Engineer: The site I'm looking at poses a mixed chemical problem. An exposed phenylalanine wants greasy cover, arginines on either side want negative partners, and a strand offers its backbone for hydrogen bonding. Small loop residues next to it leave little side chain to grip. The target is a phosphotransferase from Actinomycetes, and the binder is a nanobody.

Target sequence: MVNAGAVFRHGALVERPAPRTARALHAHLLALREHGFDAAPRPVRLTADGREQLTFIPGDVALPPFPRWVMTETALRSVGSLLRRLHDASAAIAVDACVEWPRSLADPAGGTMLCHNDVCVENVVFRDGRAAALIDFDLAAPGRAVWDVAMTARYWVPMLDPASAAALHPAGLDAPRRLRILADGYGLTPQQRAELPDVMEQATASCRVFVADLVADGDPVYTQVLSERGGWQRWDRIQGWLVAHHDLFTAALLN

Starting nanobody: QVQLVESGGGLVQAGGSLRLSCAASGRTSSIYVMGWFRQAPGKEREFVAAIVRSDGSTYYADSVKGRFTISRDNAKNTVYLQMNSLKPEDTAVYYCAAATRRGIIDVNGSSFNYWGQGTQVTVSS

Backbone model:
């Protein structure tokens, strides 16, 4: 996911630009801890110059191109389980309806639970080959648990046609099998598994709109990435691939 | 294959100012962050300031906030450190450093993979 500024670590703390919703996010991060989820940064302060300080979370974070160690089936299952732990805690926390949460990757159906919305490979801290913590809650917004799982599947399965996946991912990733592993690690209900293929298509469409908006606004990073990865034709291919494999994914999830 | 050359060090009285420059050459397009560190005799090297090449955002050590300003000229591949209100405790060898890998930038210096030779700054009372 695109960030405006760099994250600087000083000992046990990191400092980064604060999102517009930083006060609400800090309250939410503290409430997660009260409900038994401490696998996220602890907020420390908001500084007068528009930055935030949070605790540094020790561990390994993979950057693209992604090495095999982060894309193992054990790693994938652990991402699902970590996301479930987040959601169990988050579901117990009332979402402040007065906060103007980001809409760009938000679940269009809304919801009563704050979703992370950006559980990409770079936002998971690993220890000993297992997902240990989530970072970067900047895009969090109310939504359904199945939305956050769909967004996670996009990055971790990944929900990309083989040509697109090969650009940044190891060879040999079996998408239907990996989708089942993520679903099992999370513990999705049969109802949620039945919904997930459609929700993944919706999530992919939302991410395409997100990229299009950034490109239209002149963002140089997203414009360059779009060009380097094959333009809108690549997005057409990804979305077509998802539609074509819908029934295969349904079978993998329910059988 | 980034090379960094500092200039602008010297002797200055307390309360005075100096401006350091660091010119980068080689594969400068790979630079993500540039920064300044300093090392006083008998002390460990410490972080002073950093600037992100792409958007110009900055980060400062608490000991220099409000007194020092880091800036850049991307066309010249140069960063500057304007040091005002200098104190004797600012006396050190100042090193320019560059990080070429994205990710969290640790101010202990481990994220910085290219270093200059250093320039001496001496602040007399």
């Amino acid at each position: 996911m695109v960030n405006a500024g760099a994250v600087f670590r000083h000992g046990a703390l990191v400092e980064r630009p604060a999102p517009r919703t930083a006060r609400a996010l800090h309250a939410h991060l503290l409430a997660l801890r009260e409900h038994g989820f401490d696998a996220a940064p602890r907020p420390v302060r908001l500084t007068a110059d528009g930055r935030e300080q949070l605790t540094f979370i020790p561990g390994d974070v993979a950057l693209p191109p992604f090495p095999r160690w982060v894309m193992t089936e054990t790693a994938l299952r652990s991402v699902g389980s970590l996301l479930r732990r987040l959601h169990d805690a988050s579901a117990a926390i009332a979402v402040d309806a007065c906060v103007e949460w980001p809409r760009s990757l938000a679940d269009p159906a809304g919801g009563t639970m704050l979703c992370h919305n950006d559980v990409c490979v770079e936002n998971v801290v690993f220890r000993d080959g297992r997902a240990a913590a989530l970072i970067d809650f900047d895009l969090a917004a109310p939504g359904r648990a199945v939305w956050d799982v769909a967004m996670t599947a996009r990055y971790w399965v990944p929900m990309l046609d083989p040509a697109s996946a090969a650009a940044l991912h190891p060879a040999g990733l079996d998408a239907p099998r990996r989708l089942r592993i993520l679903a099992d690690g999370y513990g999705l209900t049969p109802q949620q598994r039945a919904e997930l293929p459609d929700v993944m298509e919706q999530a992919t469409a939302s991410c395409r709109v997100f990229v299009a908006d950034l490109v239209a606004d002149g963002d140089p990073v997203y414009t360059q990435v779009l060009s380097e990865r094959g333009g809108w034709q690549r997005w057409d291919r990804i979305q077509g691939w998802l539609v074509a494999h819908h029934d295969l994914f349904t079978a993998a999830l329910l059988n | 294959q980034v090379q960094l050359v500092e200039s602008g060090g010297g002797l200055v009285q307390a309360g005075g100012s100096l401006r350091l420059s660091c010119a980068a050459s080689g594969r400068t397009s790979s630079i993500y962050v540039m920064g300044w560190f300093r090392q006083a005799p008998g002390k460990e090297r410490e972080f002073v300031a950093a600037i992100v090449r792409s958007d110009g955002s900055t980060y400062y050590a608490d000991s220099v906030k409000g007194r020092f300003t880091i800036s850049r000229d991307n066309a010249k591949n140069t960063v500057y450190l304007q040091m005002n209100s200098l104190k004797p405790e600012d006396t050190a060898v100042y090193y320019c450093a560059a990080a070429t890998r994205r990710g969290i930038i640790d101010v202990n210096g481990s994220s910085f993979n290219y270093w200059g030779q250093g320039t001496q700054v001496t602040v007399s009372s």

Numbering runs sequentially along each chain as shown, not by an antibody scheme. How does the starting design meet the site?

Analyst: In the model, binder Val33, Ala50, Val52 and Tyr59 gather around target Phe8. In CDR3, Ile105 and Val107 form backbone hydrogen bonds with the target strand, Ile104 covers target Val7, Arg9 and Phe56, and Asp106 forms a salt bridge with target Arg9. The structures are models, and the effects of all swaps are computed from interface scores, not measured at the bench.

Engineer: The first variant combines Y32F in CDR1, Y59I in CDR2, and I104F and D106N in CDR3. What happens?

Analyst: A large predicted loss, so the starting design remains the template. Tyr32 only grazes target Ala6, but Tyr59 covers target Phe8 and Glu15, Ile104 is well packed, and Asp106 pairs with target Arg9. The variant gives no reliable pose, so its new contacts can't be read. A likely contributor is D106N, which removes the negative charge facing Arg9, though four swaps share the blame.

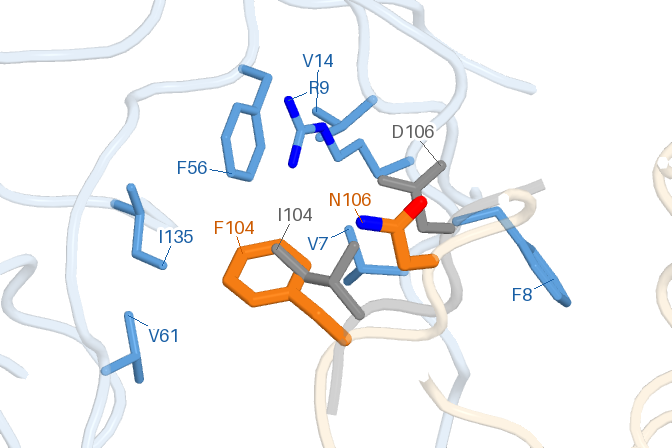
Close-up of I104F and D106N, with the old side chains gray, the new ones orange and target residues blue, including Val7, Phe8, Arg9 and Phe56. Dashes in these pictures mark polar contacts in a single prediction; the text follows the consensus of the predictions, so the two can differ.

Engineer: Next come T58D in CDR2 with I104S, I105W and D106Q in CDR3.

Analyst: This is predicted to be strongly deleterious, and the template stands. Thr58 sits at the edge, just reaching target Arg51. Ile104 and Ile105 supply apolar contact, with Ile105 on target Phe8, and Asp106 supplies charge. The model finds no trustworthy placement for the variant. Swapping Ile104 for small, polar Ser probably costs greasy cover, but the loss can't be pinned on one swap.

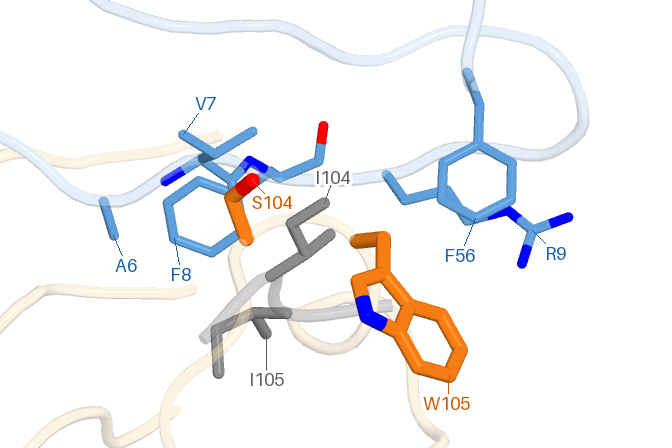
Close-up of I105W and I104S, the variant laid onto the earlier design's pose, with target Ala6, Val7, Phe8, Arg9 and Phe56.

Engineer: What about Y32F and V33A in CDR1, R53L in CDR2 and S111D in CDR3?

Analyst: Predicted binding is weaker, plainly but less drastically, and the template is kept. Val33 packs on target Phe8, and Ala33 makes no lasting contact. Phe32 loses the slight touch on Ala6, while positions 53 and 111 have no steady contact before or after. Elsewhere, Ala50 lets go of Phe8 and Ile104 of Phe56, although Tyr59 gains a hydrogen bond to target His10. The smaller Ala33 probably leaves Phe8 less well covered.

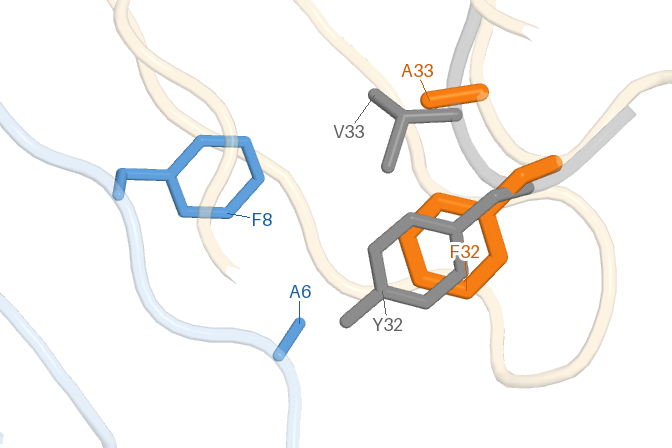
Close-up of V33A and Y32F, with target Ala6 and Phe8.

Engineer: Now three tyrosines and a tryptophan: A50Y and Y59W in CDR2, I104Y and D106Y in CDR3.

Analyst: Predicted binding is much weaker, so nothing is carried forward. Ala50 is a small residue resting on target Phe8, Tyr59 covers Phe8 and Glu15, and Ile104 and Asp106 hold the Arg9 side. No dependable pose emerges with the aromatic set. Added bulk may crowd the site, and D106Y also removes a charge, but the model can't separate these effects.

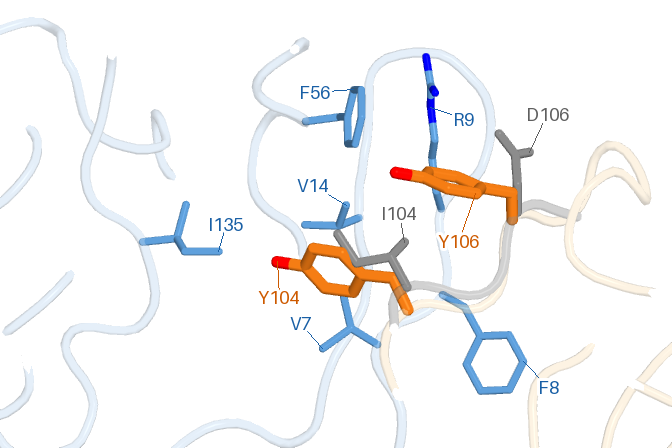
Close-up of I104Y and D106Y, the variant laid onto the earlier design's pose, with target Val7, Phe8, Arg9, Val14, Phe56 and Ile135.

Engineer: The next variant adds charge in CDR2 with D55T, S57E and Y59R, plus I105L in CDR3.

Analyst: Another large predicted loss; the template doesn't change. This time the contacts are readable. Glu57 gains a salt bridge with target Arg51, and its side chain hydrogen-bonds to the backbone of Ala6. Arg59 pairs with target Glu15 and Asp49 but lies near Arg51, a like charge. Leu105 keeps the contacts of Ile105, while Thr55 loses a faint touch on Ala4 and Gly5. Val33 and Val52 both come off Phe8. The new charge pairs apparently don't repay that lost apolar cover.

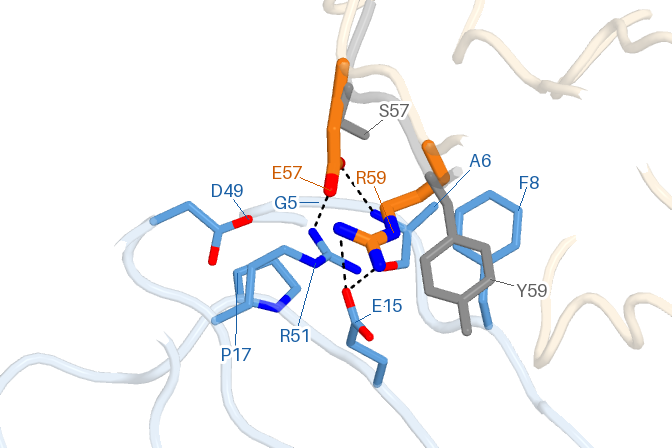
Close-up of Y59R and S57E, with target Gly5, Ala6, Phe8, Glu15, Pro17, Asp49 and Arg51.

Engineer: And V52G and S57N in CDR2, with G103F and V107Y in CDR3?

Analyst: It is predicted to weaken binding severely, and the template holds. Val52 packs on target Ala6 and Phe8, and Val107 on His10 while its backbone bonds to Arg9. Ser57 and Gly103 make only light contacts, Gly103 with Val7 and Leu63. The variant's pose is too uncertain to interpret. One plausible cost is bulk, since Phe103 and Tyr107 replace much smaller residues.

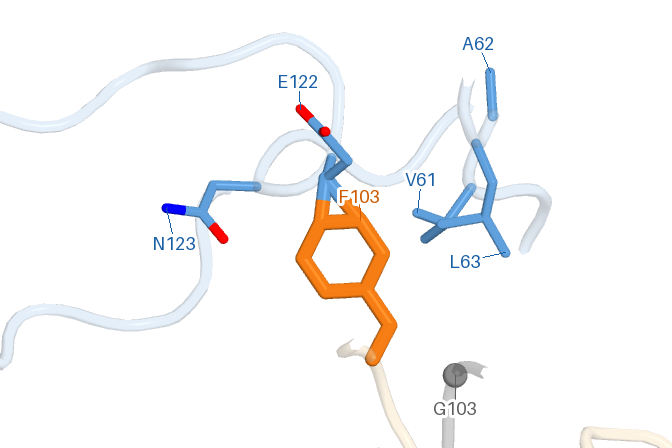
Close-up of G103F, with target Val61, Ala62, Leu63, Glu122 and Asn123.

Engineer: The following set looks conservative: Y32L in CDR1, then R102K, I105L and V107L in CDR3.

Analyst: It is still a large predicted loss, and the template survives. Arg102 merely brushes target Leu63, and Lys keeps its positive charge. Ile105 and Val107 matter more, with backbone bonds to the strand and side chains on Phe8 and His10. No pose can be trusted for the variant. Leu is as greasy as the residues it replaces there, so side-chain shape may matter as well as polarity.

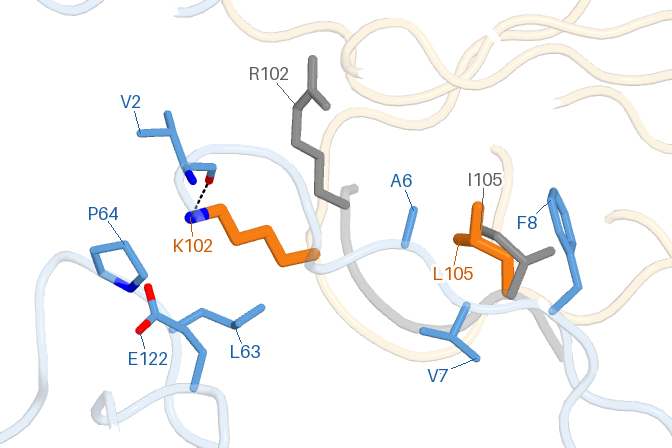
Close-up of I105L and R102K, with target Val2, Ala6, Val7, Phe8, Leu63, Pro64 and Glu122.

Engineer: Consider Y32N in CDR1, D55V in CDR2, and I104T and D106S in CDR3.

Analyst: Predicted to be highly deleterious; the template is retained. Tyr32 and Asp55 touch the small loop residues only lightly, whereas Ile104 packs on target Val7, Arg9 and Phe56, and Asp106 pairs with Arg9. The variant's placement is unresolved. Both CDR3 swaps remove something the site seems to use, greasy surface at 104 and negative charge at 106, so either could contribute.

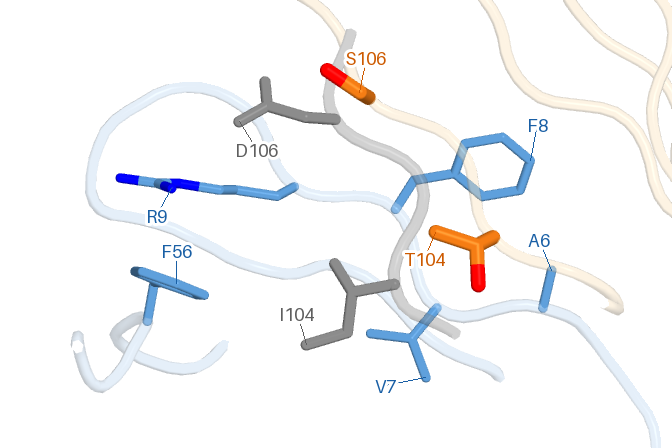
Close-up of I104T and D106S, the variant laid onto the earlier design's pose, with target Ala6, Val7, Phe8, Arg9 and Phe56.

Engineer: Then S29F in CDR1, with R53M, D55S and S57N in CDR2.

Analyst: Predicted to be neutral, so the template isn't replaced. Positions 29 and 53 have no steady contact either way. Ser55 keeps a light touch on target Ala4 but loses Gly5, and Asn57 grazes Ala4, Gly5 and Pro17 where Ser57 touched Gly5 and Ala6. All four swaps sit away from the main contacts, which probably explains the small effect.

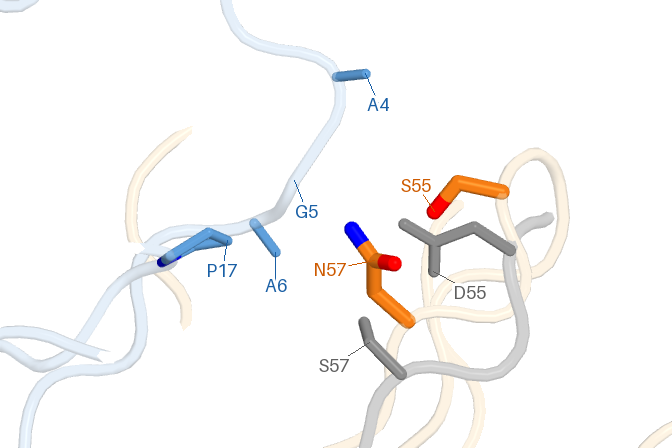
Close-up of S57N and D55S, with target Ala4, Gly5, Ala6 and Pro17.

Engineer: Staying in CDR2: V52S, D55S, S57D and T58S.

Analyst: A clear predicted gain, and all four swaps enter the template. Asp57 now packs on target Pro17 and forms a salt bridge with Arg51. Ser52 gives up the packing of Val52 on Phe8, keeping a faint touch on Ala6, while Ser55 and Ser58 hold the same light contacts as before. The new charge pair is the likeliest source of the gain, though the swaps aren't tested singly.

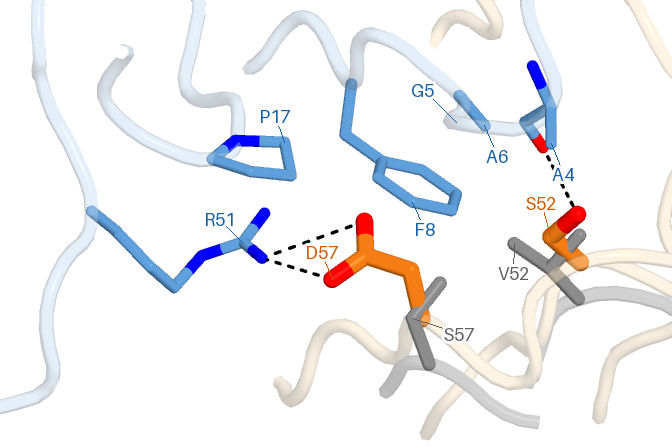
Close-up of S57D and V52S, with target Ala4, Gly5, Ala6, Phe8, Pro17 and Arg51.

Engineer: On that new template, try S55R, D57N and S58Q in CDR2, with V107F in CDR3.

Analyst: Predicted binding is far weaker, and the updated template stays. Asp57 holds the salt bridge with target Arg51, and Val107 packs on Arg9 and His10. No convincing pose appears for the variant. Charge offers a reasonable explanation: Asn57 cannot form that salt bridge, and Arg55 adds positive charge to a site already rich in arginine. V107F may also contribute.

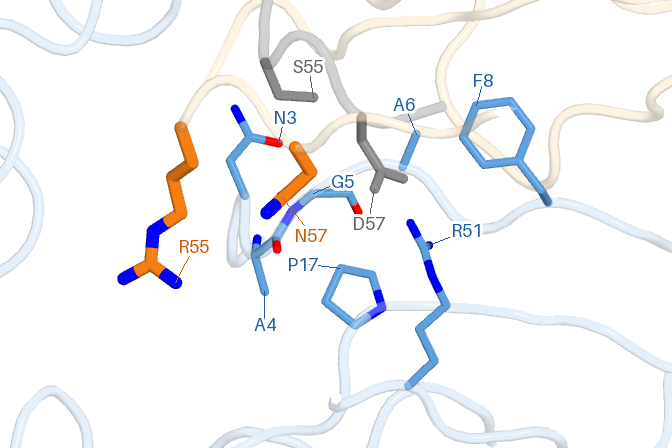
Close-up of D57N and S55R, with target Asn3, Ala4, Gly5, Ala6, Phe8, Pro17 and Arg51.

Engineer: How about Y32F in CDR1, D57N in CDR2, and I104L and I105L in CDR3?

Analyst: The predicted loss is large again, with no change to the template. Ile104 packs on target Val7, Arg9, Val14 and Phe56, and Ile105 on Phe8. Leu keeps the greasy character at both positions, but Asn57 gives up the charge facing Arg51. That lost charge may be part of the problem; without a reliable pose, the leucines can't be cleared or blamed.

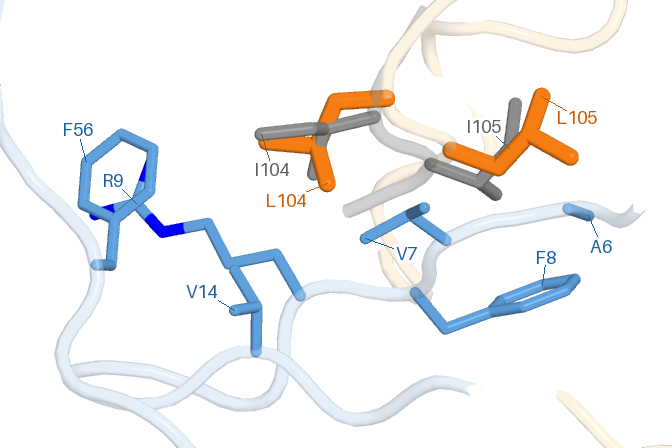
Close-up of I104L and I105L, with target Ala6, Val7, Phe8, Arg9, Val14 and Phe56.

Engineer: Next, S54A, D57S and S58F in CDR2, plus V107Y in CDR3.

Analyst: This one is predicted to be strongly deleterious, and the template is unchanged. Ser54 has no steady contact, and Ser58 only skims target Arg51. Asp57 and Val107 do more, and both are replaced. The model doesn't settle on a pose. D57S removes the negative partner of Arg51, a probable cost, while the bulkier Phe58 and Tyr107 leave other explanations open.

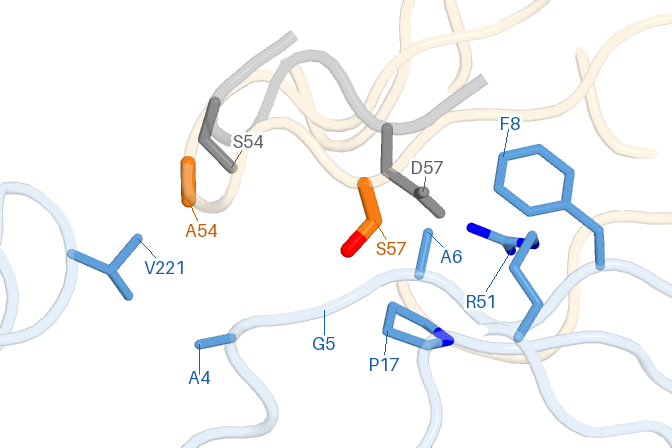
Close-up of D57S and S54A, with target Ala4, Gly5, Ala6, Phe8, Pro17, Arg51 and Val221.

Engineer: Now S54Q in CDR2, with R102G, I104L and D106G in CDR3.

Analyst: Predicted binding drops sharply, so the template remains. Ser54 and Arg102 contribute little direct contact, Arg102 just reaching target Leu63. Ile104 is well packed, and Asp106 carries the salt bridge with Arg9. The variant has no pose worth reading. Gly106 has no side chain to pair with Arg9, which likely hurts, but its share of the loss is unknown.

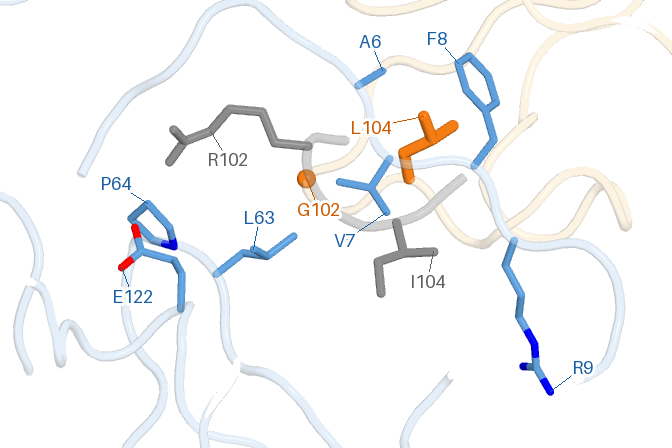
Close-up of I104L and R102G, the variant laid onto the earlier design's pose, with target Ala6, Val7, Phe8, Arg9, Leu63, Pro64 and Glu122.

Engineer: What does D57E in CDR2 do alongside G103A, I105M and V107Q in CDR3?

Analyst: Together they bring a large predicted loss, and the template carries on. Glu57 keeps the negative charge, so charge loss at 57 can't be the reason here. Ile105 packs on target Phe8 and Val107 on Arg9 and His10, while Gly103 lightly meets Val7 and Leu63. The variant's pose is unclear. Polar Gln at 107 may suit that packed position poorly, but the other swaps remain possible causes.

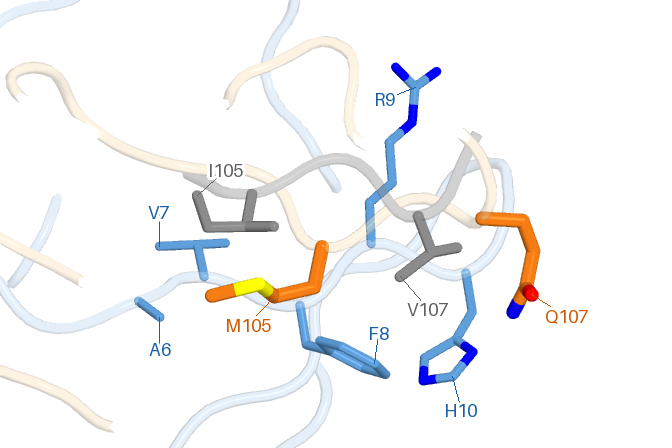
Close-up of I105M and V107Q, with target Ala6, Val7, Phe8, Arg9 and His10.

Engineer: Another mixed set: M34V in CDR1, R53I in CDR2, and I104V and N113D in CDR3.

Analyst: It is predicted to strengthen binding, a plain improvement, and all four swaps join the template. Val104 still packs on target Val7 and Arg9 but drops Val14 and Phe56. The other three positions have no steady contact before or after. Meanwhile Asp57 adds packing on Gly5, and the backbone of Ser58 hydrogen-bonds to Arg51. Those CDR2 gains may help, but the contacts don't show which swap brings them about.

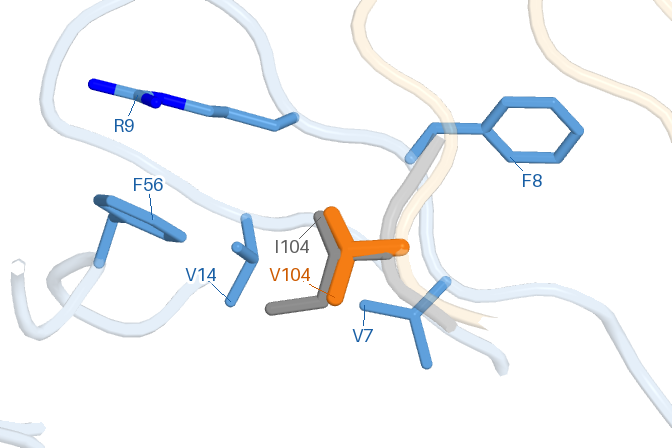
Close-up of I104V, with target Val7, Phe8, Arg9, Val14 and Phe56.

Engineer: On this template, take A50G and D57N in CDR2 with G103Y and I105Y in CDR3.

Analyst: A large predicted loss, and the swaps are dropped. Tyr103 gains packing on target Val61 and Leu63, and Tyr105 reaches Ala6 while keeping its contact with Phe8 and its backbone bonds. Binder Phe47 also moves onto Phe8. Against that, Gly50 hardly meets Phe8, Asn57 loses the Arg51 salt bridge, Asp106 no longer packs on Arg9, and Val107 leaves Phe8. Extra aromatic contact seemingly doesn't make up for those losses.

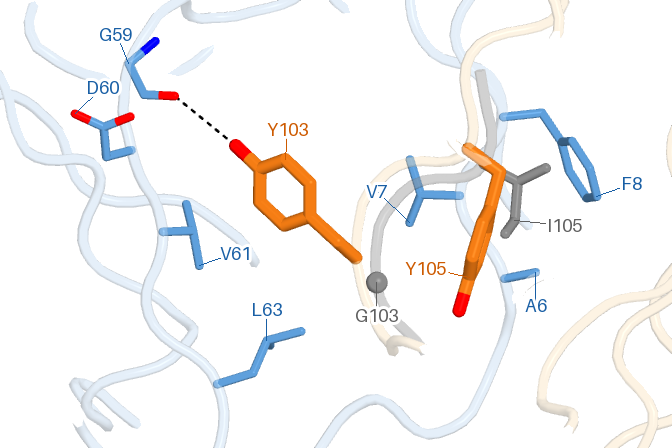
Close-up of I105Y and G103Y, with target Ala6, Val7, Phe8, Gly59, Asp60, Val61 and Leu63.

Engineer: Which design ends up best, then?

Analyst: The one carrying V52S, D55S, S57D and T58S together with M34V, R53I, I104V and N113D. Its predicted binding is far stronger than the starting design's, and its modelled interface is confident.

Final nanobody: QVQLVESGGGLVQAGGSLRLSCAASGRTSSIYVVGWFRQAPGKEREFVAAISISSGDSYYADSVKGRFTISRDNAKNTVYLQMNSLKPEDTAVYYCAAATRRGVIDVNGSSFDYWGQGTQVTVSS

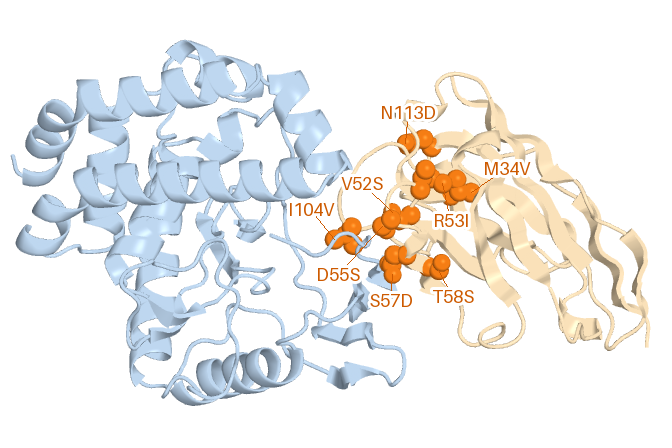
The whole final complex, target pale blue and binder pale orange, with the side chains that differ from the start as orange spheres.

Engineer: What does this target want from a binder?

Analyst: The predictions favor compact, apolar cover for target Phe8: Val33, Ala50 and Ile105, with Tyr59 also reaching Glu15. V33A accompanies a plain loss, and both larger and smaller residues at 50 appear in failed sets. Val52 seems dispensable, since Ser is accepted there, though Gly appears in a losing set.

Negative charge suits the two arginines. Asp106 faces Arg9, and every replacement tried there comes with a large loss. Asp57 faces Arg51, and its arrival coincides with a gain. Glu57 can make the same salt bridge, yet both sets containing it fail, so charge alone isn't enough.

Along the strand, the predictions favor Val or Ile at 104 and Val at 107, next to Ile105. Leu, aromatic and polar swaps at these positions all sit in losing variants. At the edge, small Ser works at 55 and 58.

What to avoid, then, is trading away the Asp residues, putting bulk at 50 or 107, or counting new contacts as a gain when Phe8 loses cover. These swaps are tested in groups, so each lesson about a single position is a lead to test alone, not a settled rule.